Designing a nanobody against a Halomarina MoaD/ThiS family protein

The target is a MoaD/ThiS family protein from Halomarina, or possibly one domain of it.

Target sequence: MSTRVGGMDAGATTTETTVGVGIELTGLSLVRAGVSRAQMALPEGATVVDAVDRLADKHGDPVRPALLSGSRLRQDTVALRRTREGWERVPGSEELAHGDRIRFQVSN

Starting nanobody: QVQLVESGGGLVQAGDSLRVSCAGSGFTFRLYAMGWFRQAPGKEREFVASINHDGSTNYADSVRGRFTISRDNAESMMYLQMNSLKPEDTAVYYCAADFGSTRGATSPEDFEYWGQGTQVTVSS

Modelled complex:
């Protein structure tokens, strides 16, 4: 029997490798996308842009143009990852880890 | 909108091979686990095979060694190669997508989106 919860694999045989991440949008990013928060599971190795694609699959068309230009974050948009000391800016190509919290906002 | 469209079903004889395909659109195909299910008349829909985002696979015991699931993320396609077909393989075959991807899905309840199905009939 394969048992899996929250990206943890207690068995020694088959593994499913997913990472659970929290997403929030603030300010103009929230206004543009129409979504303020989401919790999602992504495959291991998924990036910040993959999280946006997953968000768009669930919430519809406004999400991608709100956050992306092509395959990258919009030039006016930053992704911030929560750290113990605060928030650090990360690129759209940044690989996500289980438990990551990512905030999208428009930068000045 | 999410769409899953199966194709490639047909009538074949026992021992033959057949490939069915599933085209996905309206979602980022490579991020999701995908599966094949089948339903014969008067029976419950049953798991056939699944393939995770990382390419790892699971098979029902009744098809292991005869069926091969695969995916082409660049073309948003999933395939089921069915070899050594038996009359008991006769069913409507359904493509399904598991947007949860966190569960190693083998039950119908784990899949949120379904195709309309393609009929496979294996005569003896």
């Amino acid at each position: 029997m394969s048992t899996r919860v929250g990206g943890m694999d207690a068995g020694a045989t088959t593994t499913e490798t997913t990472v659970g991440v929290g997403i929030e949008l603030t300010g103009l990013s929230l206004v543009r996308a129409g979504v303020s928060r989401a919790q999602m599971a992504l495959p291991e190795g998924a990036t910040v842009v993959d999280a946006v694609d997953r968000l768009a699959d669930k919430h519809g068309d406004p999400v991608r143009p709100a956050l992306l230009s092509g395959s990258r974050l919009r030039q006016d948009t930053v992704a911030l990852r929560r750290t113990r000391e605060g928030w650090e800016r990360v690129p759209g190509s940044e690989e996500l880890a289980h438990g990551d919290r990512i905030r999208f906002q428009v930068s000045n | 909108q999410v769409q899953l469209v199966e194709s490639g079903g047909g009538l074949v004889q026992a021992g033959d091979s057949l490939r069915v395909s599933c085209a996905g659109s309206g979602f980022t195909f490579r991020l999701y686990a995908m599966g094949w299910f089948r339903q014969a008349p008067g029976k419950e829909r049953e798991f056939v095979a699944s393939i995770n985002h990382d390419g790892s696979t699971n098979y029902a015991d009744s098809v292991r060694g005869r069926f091969t699931i695969s995916r082409d993320n660049a073309e948003s396609m999933m395939y089921l190669q069915m070899n050594s077909l038996k009359p008991e393989d006769t069913a409507v075959y359904y493509c399904a997508a598991d947007f949860g991807s966190t569960r190693g899905a083998t039950s119908p309840e784990d899949f949120e989106y379904w195709g309309q199905g393609t009929q496979v009939t294996v005569s003896s």

The site on the target combines charged helical residues (D50, D53, R54, D57, K58, R64) with less polar strand residues (T18, A41, L42, P43) and the loop residues G6 and T17. Numbering is sequential along each chain and follows no antibody scheme.

Every structure and effect described here comes from computation, with nothing measured. All mutations are in the nanobody. Each mutant is compared with the reference, the best design so far, and its mutations are kept only if it improves on it. The first reference is the starting nanobody, which has no reliably modelled binding position.

Does D54->N + N58->S + S101->G + S107->R retain, exceed or fall short of the starting design's binding? Prediction: it exceeds it, and becomes the reference. The nanobody now has a defined position, with its CDR2 residue N54 grazing target T17. S58 in CDR2 and G101 and R107 in CDR3 make no lasting contact. Losing an acid may help near a partly acidic site, but no mutation can be singled out.

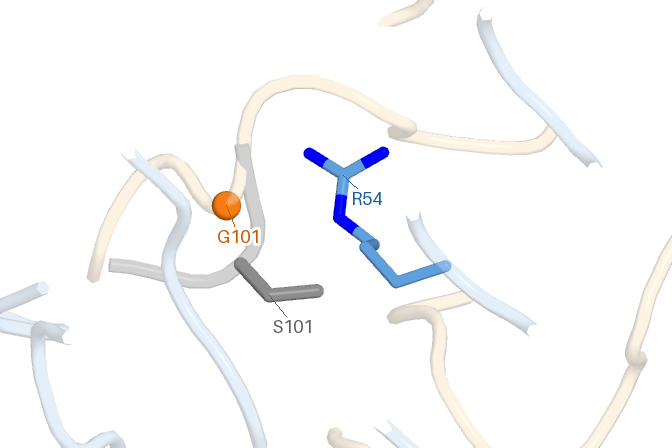
S101->G near target R54, with the old side chain gray, the new one orange and target residues blue. Here and below, any dashes link polar atoms that lie close in one sampled model; the text follows the consensus of the predictions, so the two can differ.

Is binding tighter or looser after G26->H + F27->I + F99->D + A105->G? Prediction: much tighter, so this is the new reference. In CDR1, H26 newly brushes target D57, and I27 brushes it as F27 did. In CDR3, D99 keeps the backbone hydrogen bond to target R54, and position 105 stays uninvolved. The nanobody shifts, and the clearer gains lie elsewhere: V2 packs against target D57, T102 packs against target T18, and L31 forms a backbone hydrogen bond to target R54. An acid at 99 plausibly suits the nearby arginine, though its share of the gain is unknown.

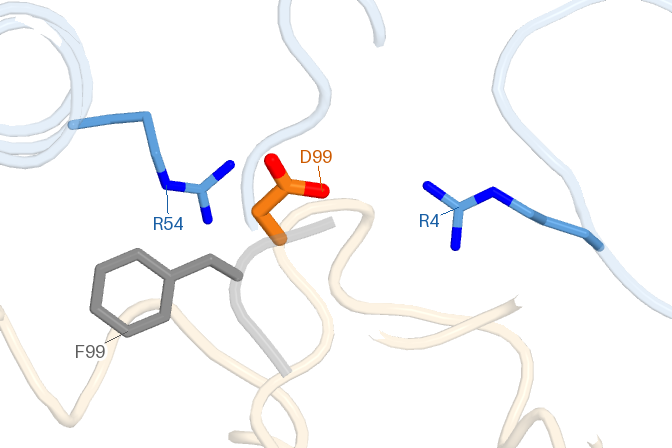
F99->D with target R4 and R54.

Is there any binding penalty from H26->D + L31->F + Y32->W + D98->S? Prediction: yes, a large one, and the mutant has no dependable pose. In the reference, CDR1 residue L31 nestles against target P43, D50 and R54, while its neighbor Y32 lies against target R54 and D57 and hydrogen bonds to D57. Larger rings may not fit there. D26 also brings an acid near target D57, whereas the replaced D98 had no steady contact.

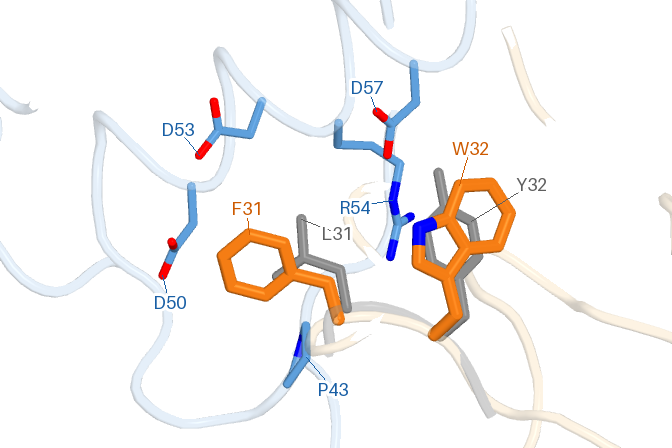
L31->F and Y32->W laid onto the reference pose, with target P43, D50, R54 and D57.

Where does R30->E + Y32->F + D99->S + R103->K belong: stronger binder, weaker binder or no change? Prediction: a much weaker binder, with no settled position. Nanobody R30 formed salt bridges with target D50 and D53, which glutamate would be expected to repel. F32 lacks the hydroxyl for a hydrogen bond to target D57. The mutant also alters D99, beside target R54, and R103, which rested on target T3 and R4, so the cause is not isolated.

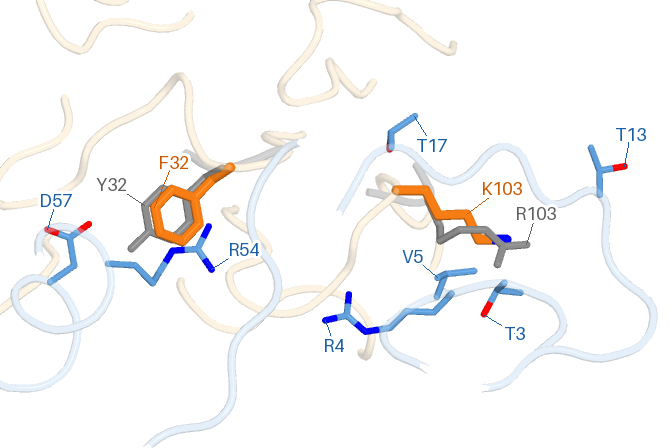
R103->K and Y32->F laid onto the reference pose, with target T3, R4, R54 and D57.

Is Y32->K likely to strengthen binding? Prediction: no, it probably weakens it greatly. This mutation alone leaves the nanobody without a credible pose. Lysine could in principle pair with target D57, but it would also sit beside the positive target R54, and it lacks the flat ring that lay against both. Charge pairing appears to be no substitute for the tyrosine's fit.

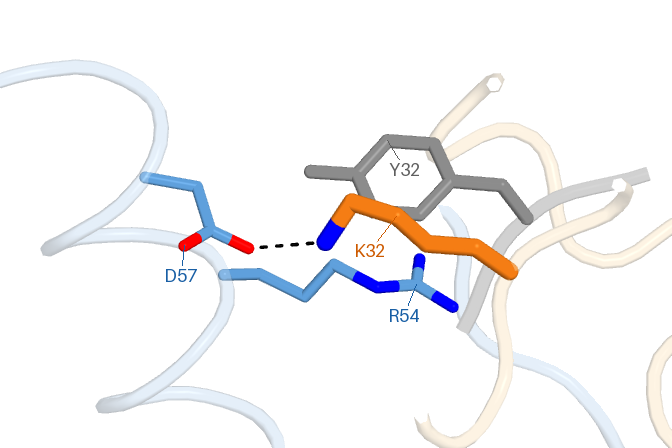
Y32->K with target R54 and D57.

Does G100->L match, beat or trail the reference? Prediction: it beats it, and is carried forward. Glycine at this CDR3 position only skimmed target R4 and A41, whereas leucine packs against target T18, A41, L42 and P43. Covering this largely nonpolar patch with a hydrophobic side chain is the likely benefit. As the nanobody shifts, Y32 gains a hydrogen bond to target R54, and T102 leaves target T18.

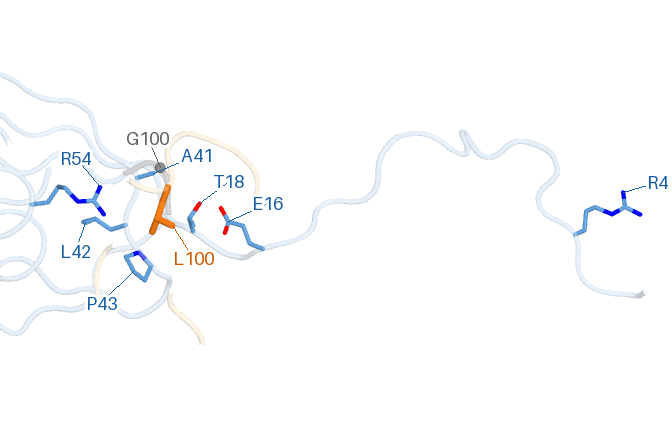
G100->L with target T18, A41, L42 and P43.

Does Y32->N make binding tighter or looser? Prediction: far looser. Tyrosine packed against and hydrogen bonded to both target R54 and D57, but the shorter asparagine only grazes D57. The nanobody moves, and L100 loses its hold on target T18, L42 and P43. A new salt bridge from D99 to target K58 does not make up for this. Y32 therefore seems to help position CDR3 as well as making its own contacts.

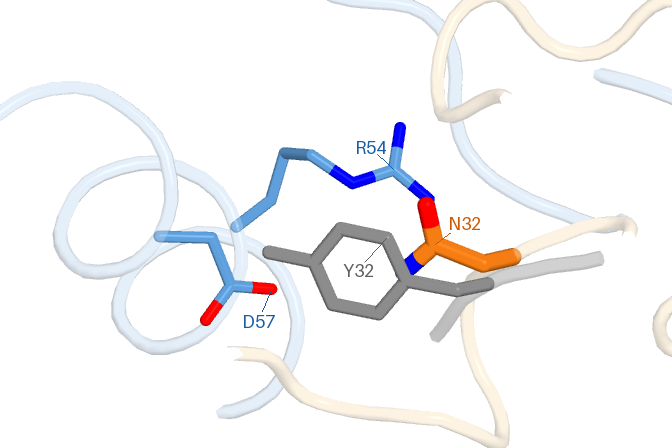
Y32->N with target R54 and D57.

Does H26->R + L31->W carry a binding penalty? Prediction: yes, a heavy one, with no reliable placement. H26 had only a glancing contact with target D57, while L31 fitted among target L42, P43, D50 and R54, with a backbone hydrogen bond to R54. Tryptophan's bulk in that space is the likelier cause, though the arginine may contribute.

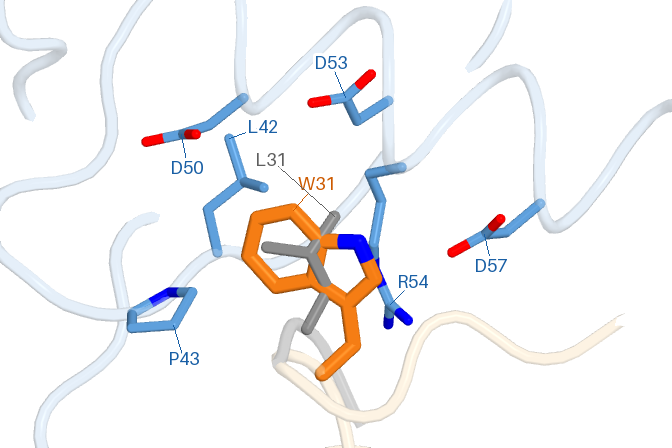
L31->W with target L42, P43, D50 and R54.

Is L31->R + Y32->W + L100->I + G104->L a stronger binder, a weaker one or unchanged? Prediction: far weaker, and no clear pose emerges. R31 puts a positive charge where leucine packed against target R54, and W32 enlarges the neighboring ring. I100 stays hydrophobic but branches closer to the backbone, which may suit the target's strand patch less well. L104 adds bulk where glycine skimmed target E16. Their effects cannot be separated.

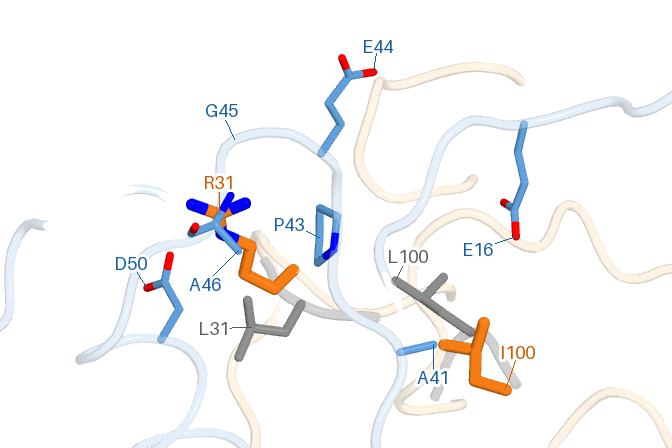
L31->R and L100->I laid onto the reference pose, with target E16, A41, P43 and D50.

Should Y32->R + H53->N + T102->G + G104->Y strengthen binding? Prediction: no, it probably weakens it sharply, and the position becomes uncertain. Arginine replaces the ring beside target R54 with a like charge. In CDR2, asparagine offers less surface than H53, which packed against target E16 and P43. T102 had no lasting contact to lose, while Y104 adds a large ring near target E16.

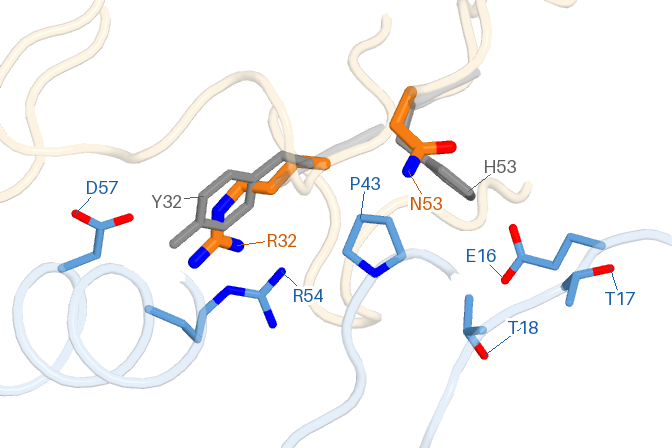
Y32->R and H53->N laid onto the reference pose, with target E16, P43, R54 and D57.

Does L31->Y + Y32->N + D99->E + L100->Y keep, exceed or fall short of the reference's binding? Prediction: it falls far short, with no trustworthy pose. Y32->N was already very costly alone. Here, both leucines flanking target P43 also become larger, more polar rings, and the acid by target R54 is lengthened. None of this rescues the design.

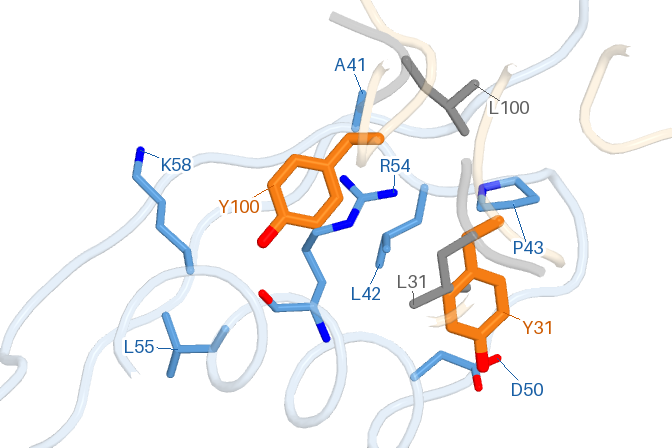
L100->Y and L31->Y laid onto the reference pose, with target A41, L42, P43, D50 and R54.

Will binding be tighter or looser with L31->I + Y32->T + R103->Q + G104->A? Prediction: much looser, without a well-defined position. Threonine is probably too short to span target R54 and D57 as tyrosine did, and isoleucine reshapes the contact with target L42 and P43. Nanobody R103 and G104 only brushed target E16, making the CDR1 mutations the stronger suspects.

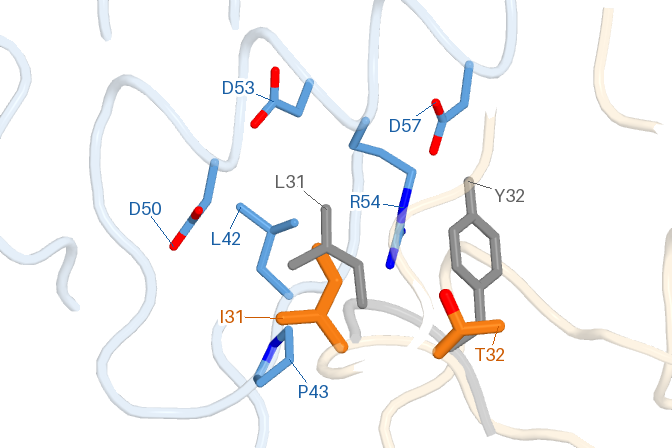
L31->I and Y32->T laid onto the reference pose, with target L42, P43, R54 and D57.

Is there a cost in binding to H26->Y + Y32->W + L100->T + Y113->W? Prediction: yes, a steep one, although a shifted pose remains. W32 still packs against target R54 and D57 and hydrogen bonds to D57, but loses the bond to R54. T100 merely grazes target T18 and A41, giving up the leucine's broad contact, which may explain much of the loss. Y26 brushes target D57 as histidine did, W113 loses light contact with target D57 and K58, and V2 leaves target D57. Nanobody D99 gains packing against target R54 and K58 and a salt bridge to K58, again without compensating.

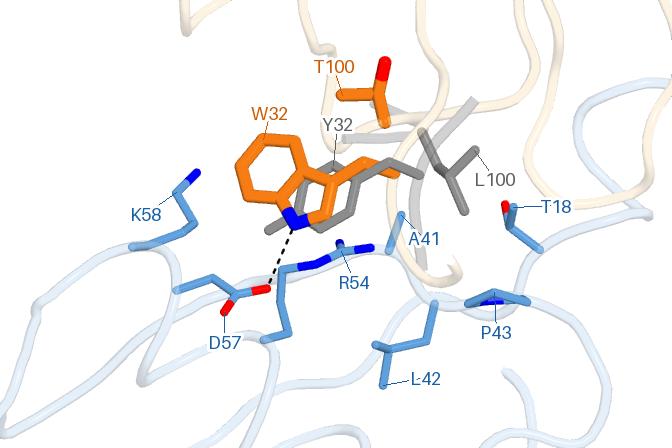
L100->T and Y32->W with target T18, A41, L42, P43, R54 and D57.

Which describes Y32->E + H53->M: stronger, weaker or the same? Prediction: much weaker, with no convincing placement. Glutamate might pair with target R54, but it faces the like charge of target D57 and has no ring to lay against either. Methionine also replaces the histidine ring that rested on target E16 and P43, so the loss may be shared.

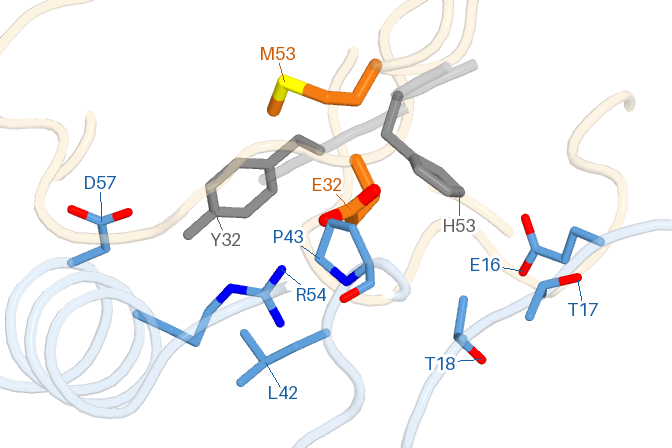
H53->M and Y32->E laid onto the reference pose, with target E16, P43, R54 and D57.

Is H26->F + I27->K + G104->D + Y113->V likely to improve binding? Prediction: no, it probably worsens it greatly, and the pose becomes unreliable. The replaced residues touched the target only lightly: H26 and I27 at D57, G104 at E16, and Y113 at D57 and K58. Such contacts do not explain so large a loss. Nanobody D104 may repel target E16, or K27 may disturb the shape of CDR1.

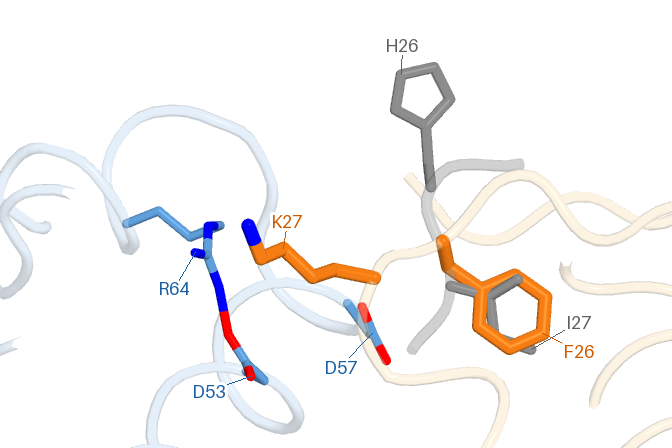
I27->K and H26->F laid onto the reference pose, with target D53, D57 and R64.

Does T102->G + F111->Y equal, surpass or lag behind the reference? Prediction: it surpasses it, and takes its place. Neither CDR3 position has a steady target contact before or after. The nanobody shifts, and its H53 now packs against target T17. The benefit may come indirectly through loop shape, and neither mutation can take the credit alone.

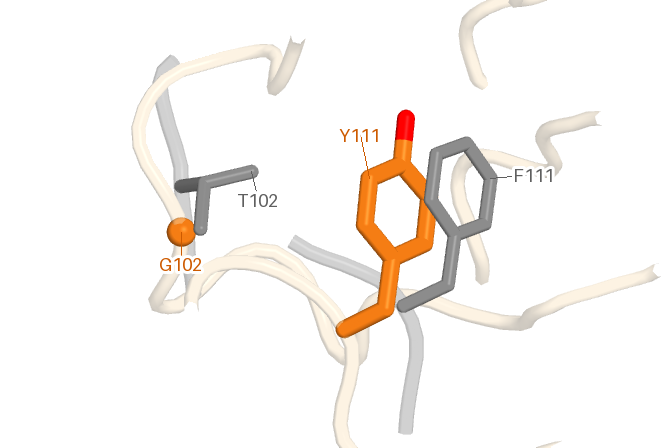
T102->G and F111->Y, with no target residue close enough to be drawn.

Does binding tighten or loosen after L31->F + Y32->F? Prediction: it loosens greatly, and no stable placement is found. F31 puts a rigid ring where leucine fitted against target P43, D50 and R54. F32 keeps an aromatic ring but cannot make the tyrosine's side-chain hydrogen bond to target D57. Either change could be responsible.

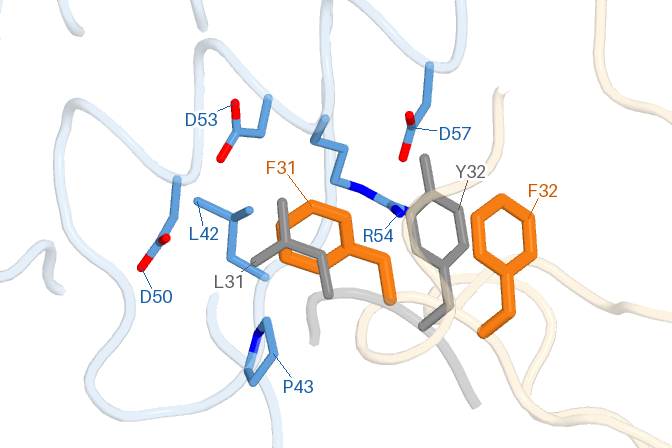
L31->F and Y32->F with target P43, D50, R54 and D57.

The best design overall is the reference reached with T102->G + F111->Y. It carries D54->N + N58->S + S101->G + S107->R, then G26->H + F27->I + F99->D + A105->G, then G100->L, and finally that pair. It is predicted to bind far better than the starting nanobody, with a confidently modelled interface.

Final nanobody: QVQLVESGGGLVQAGDSLRVSCAGSHITFRLYAMGWFRQAPGKEREFVASINHNGSTSYADSVRGRFTISRDNAESMMYLQMNSLKPEDTAVYYCAADDLGGRGGTRPEDYEYWGQGTQVTVSS

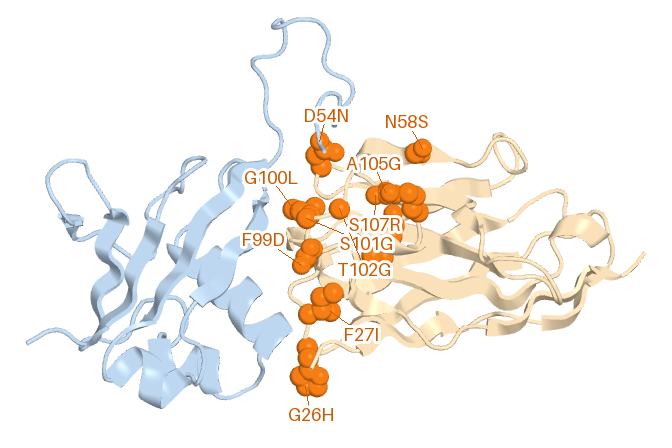
The final complex, with the target pale blue, the nanobody pale orange and side chains that differ from the start as orange spheres.

Against the target's charged helical face, the predictions favor a CDR1 with polar T28 hydrogen bonding to target D57 and R64, positive R30 pairing with target D50 and D53, and compact, hydrophobic L31 against target P43, D50 and R54. Above all they favor Y32, whose ring and hydroxyl suit target R54 and D57. Framework V2 adds packing against target D57, and nanobody D99 sits against target R54 with a backbone hydrogen bond.

On the target's strands, the predictions favor leucine at nanobody position 100, covering target T18, A41, L42 and P43. Beside it, nanobody H53 packs against target T17 and P43 and hydrogen bonds to the T17 backbone.

The clearest thing to avoid is replacing Y32: every mutant that does so is predicted to bind far worse, with lysine and asparagine each tested alone. Bulky or charged residues at 31, an acid at 30 and substitutes for L100 also look unfavorable, though each appears only alongside other mutations. The modelled interface favors keeping the CDR1 fit and the hydrophobic CDR3 contact together over trading either for an extra salt bridge.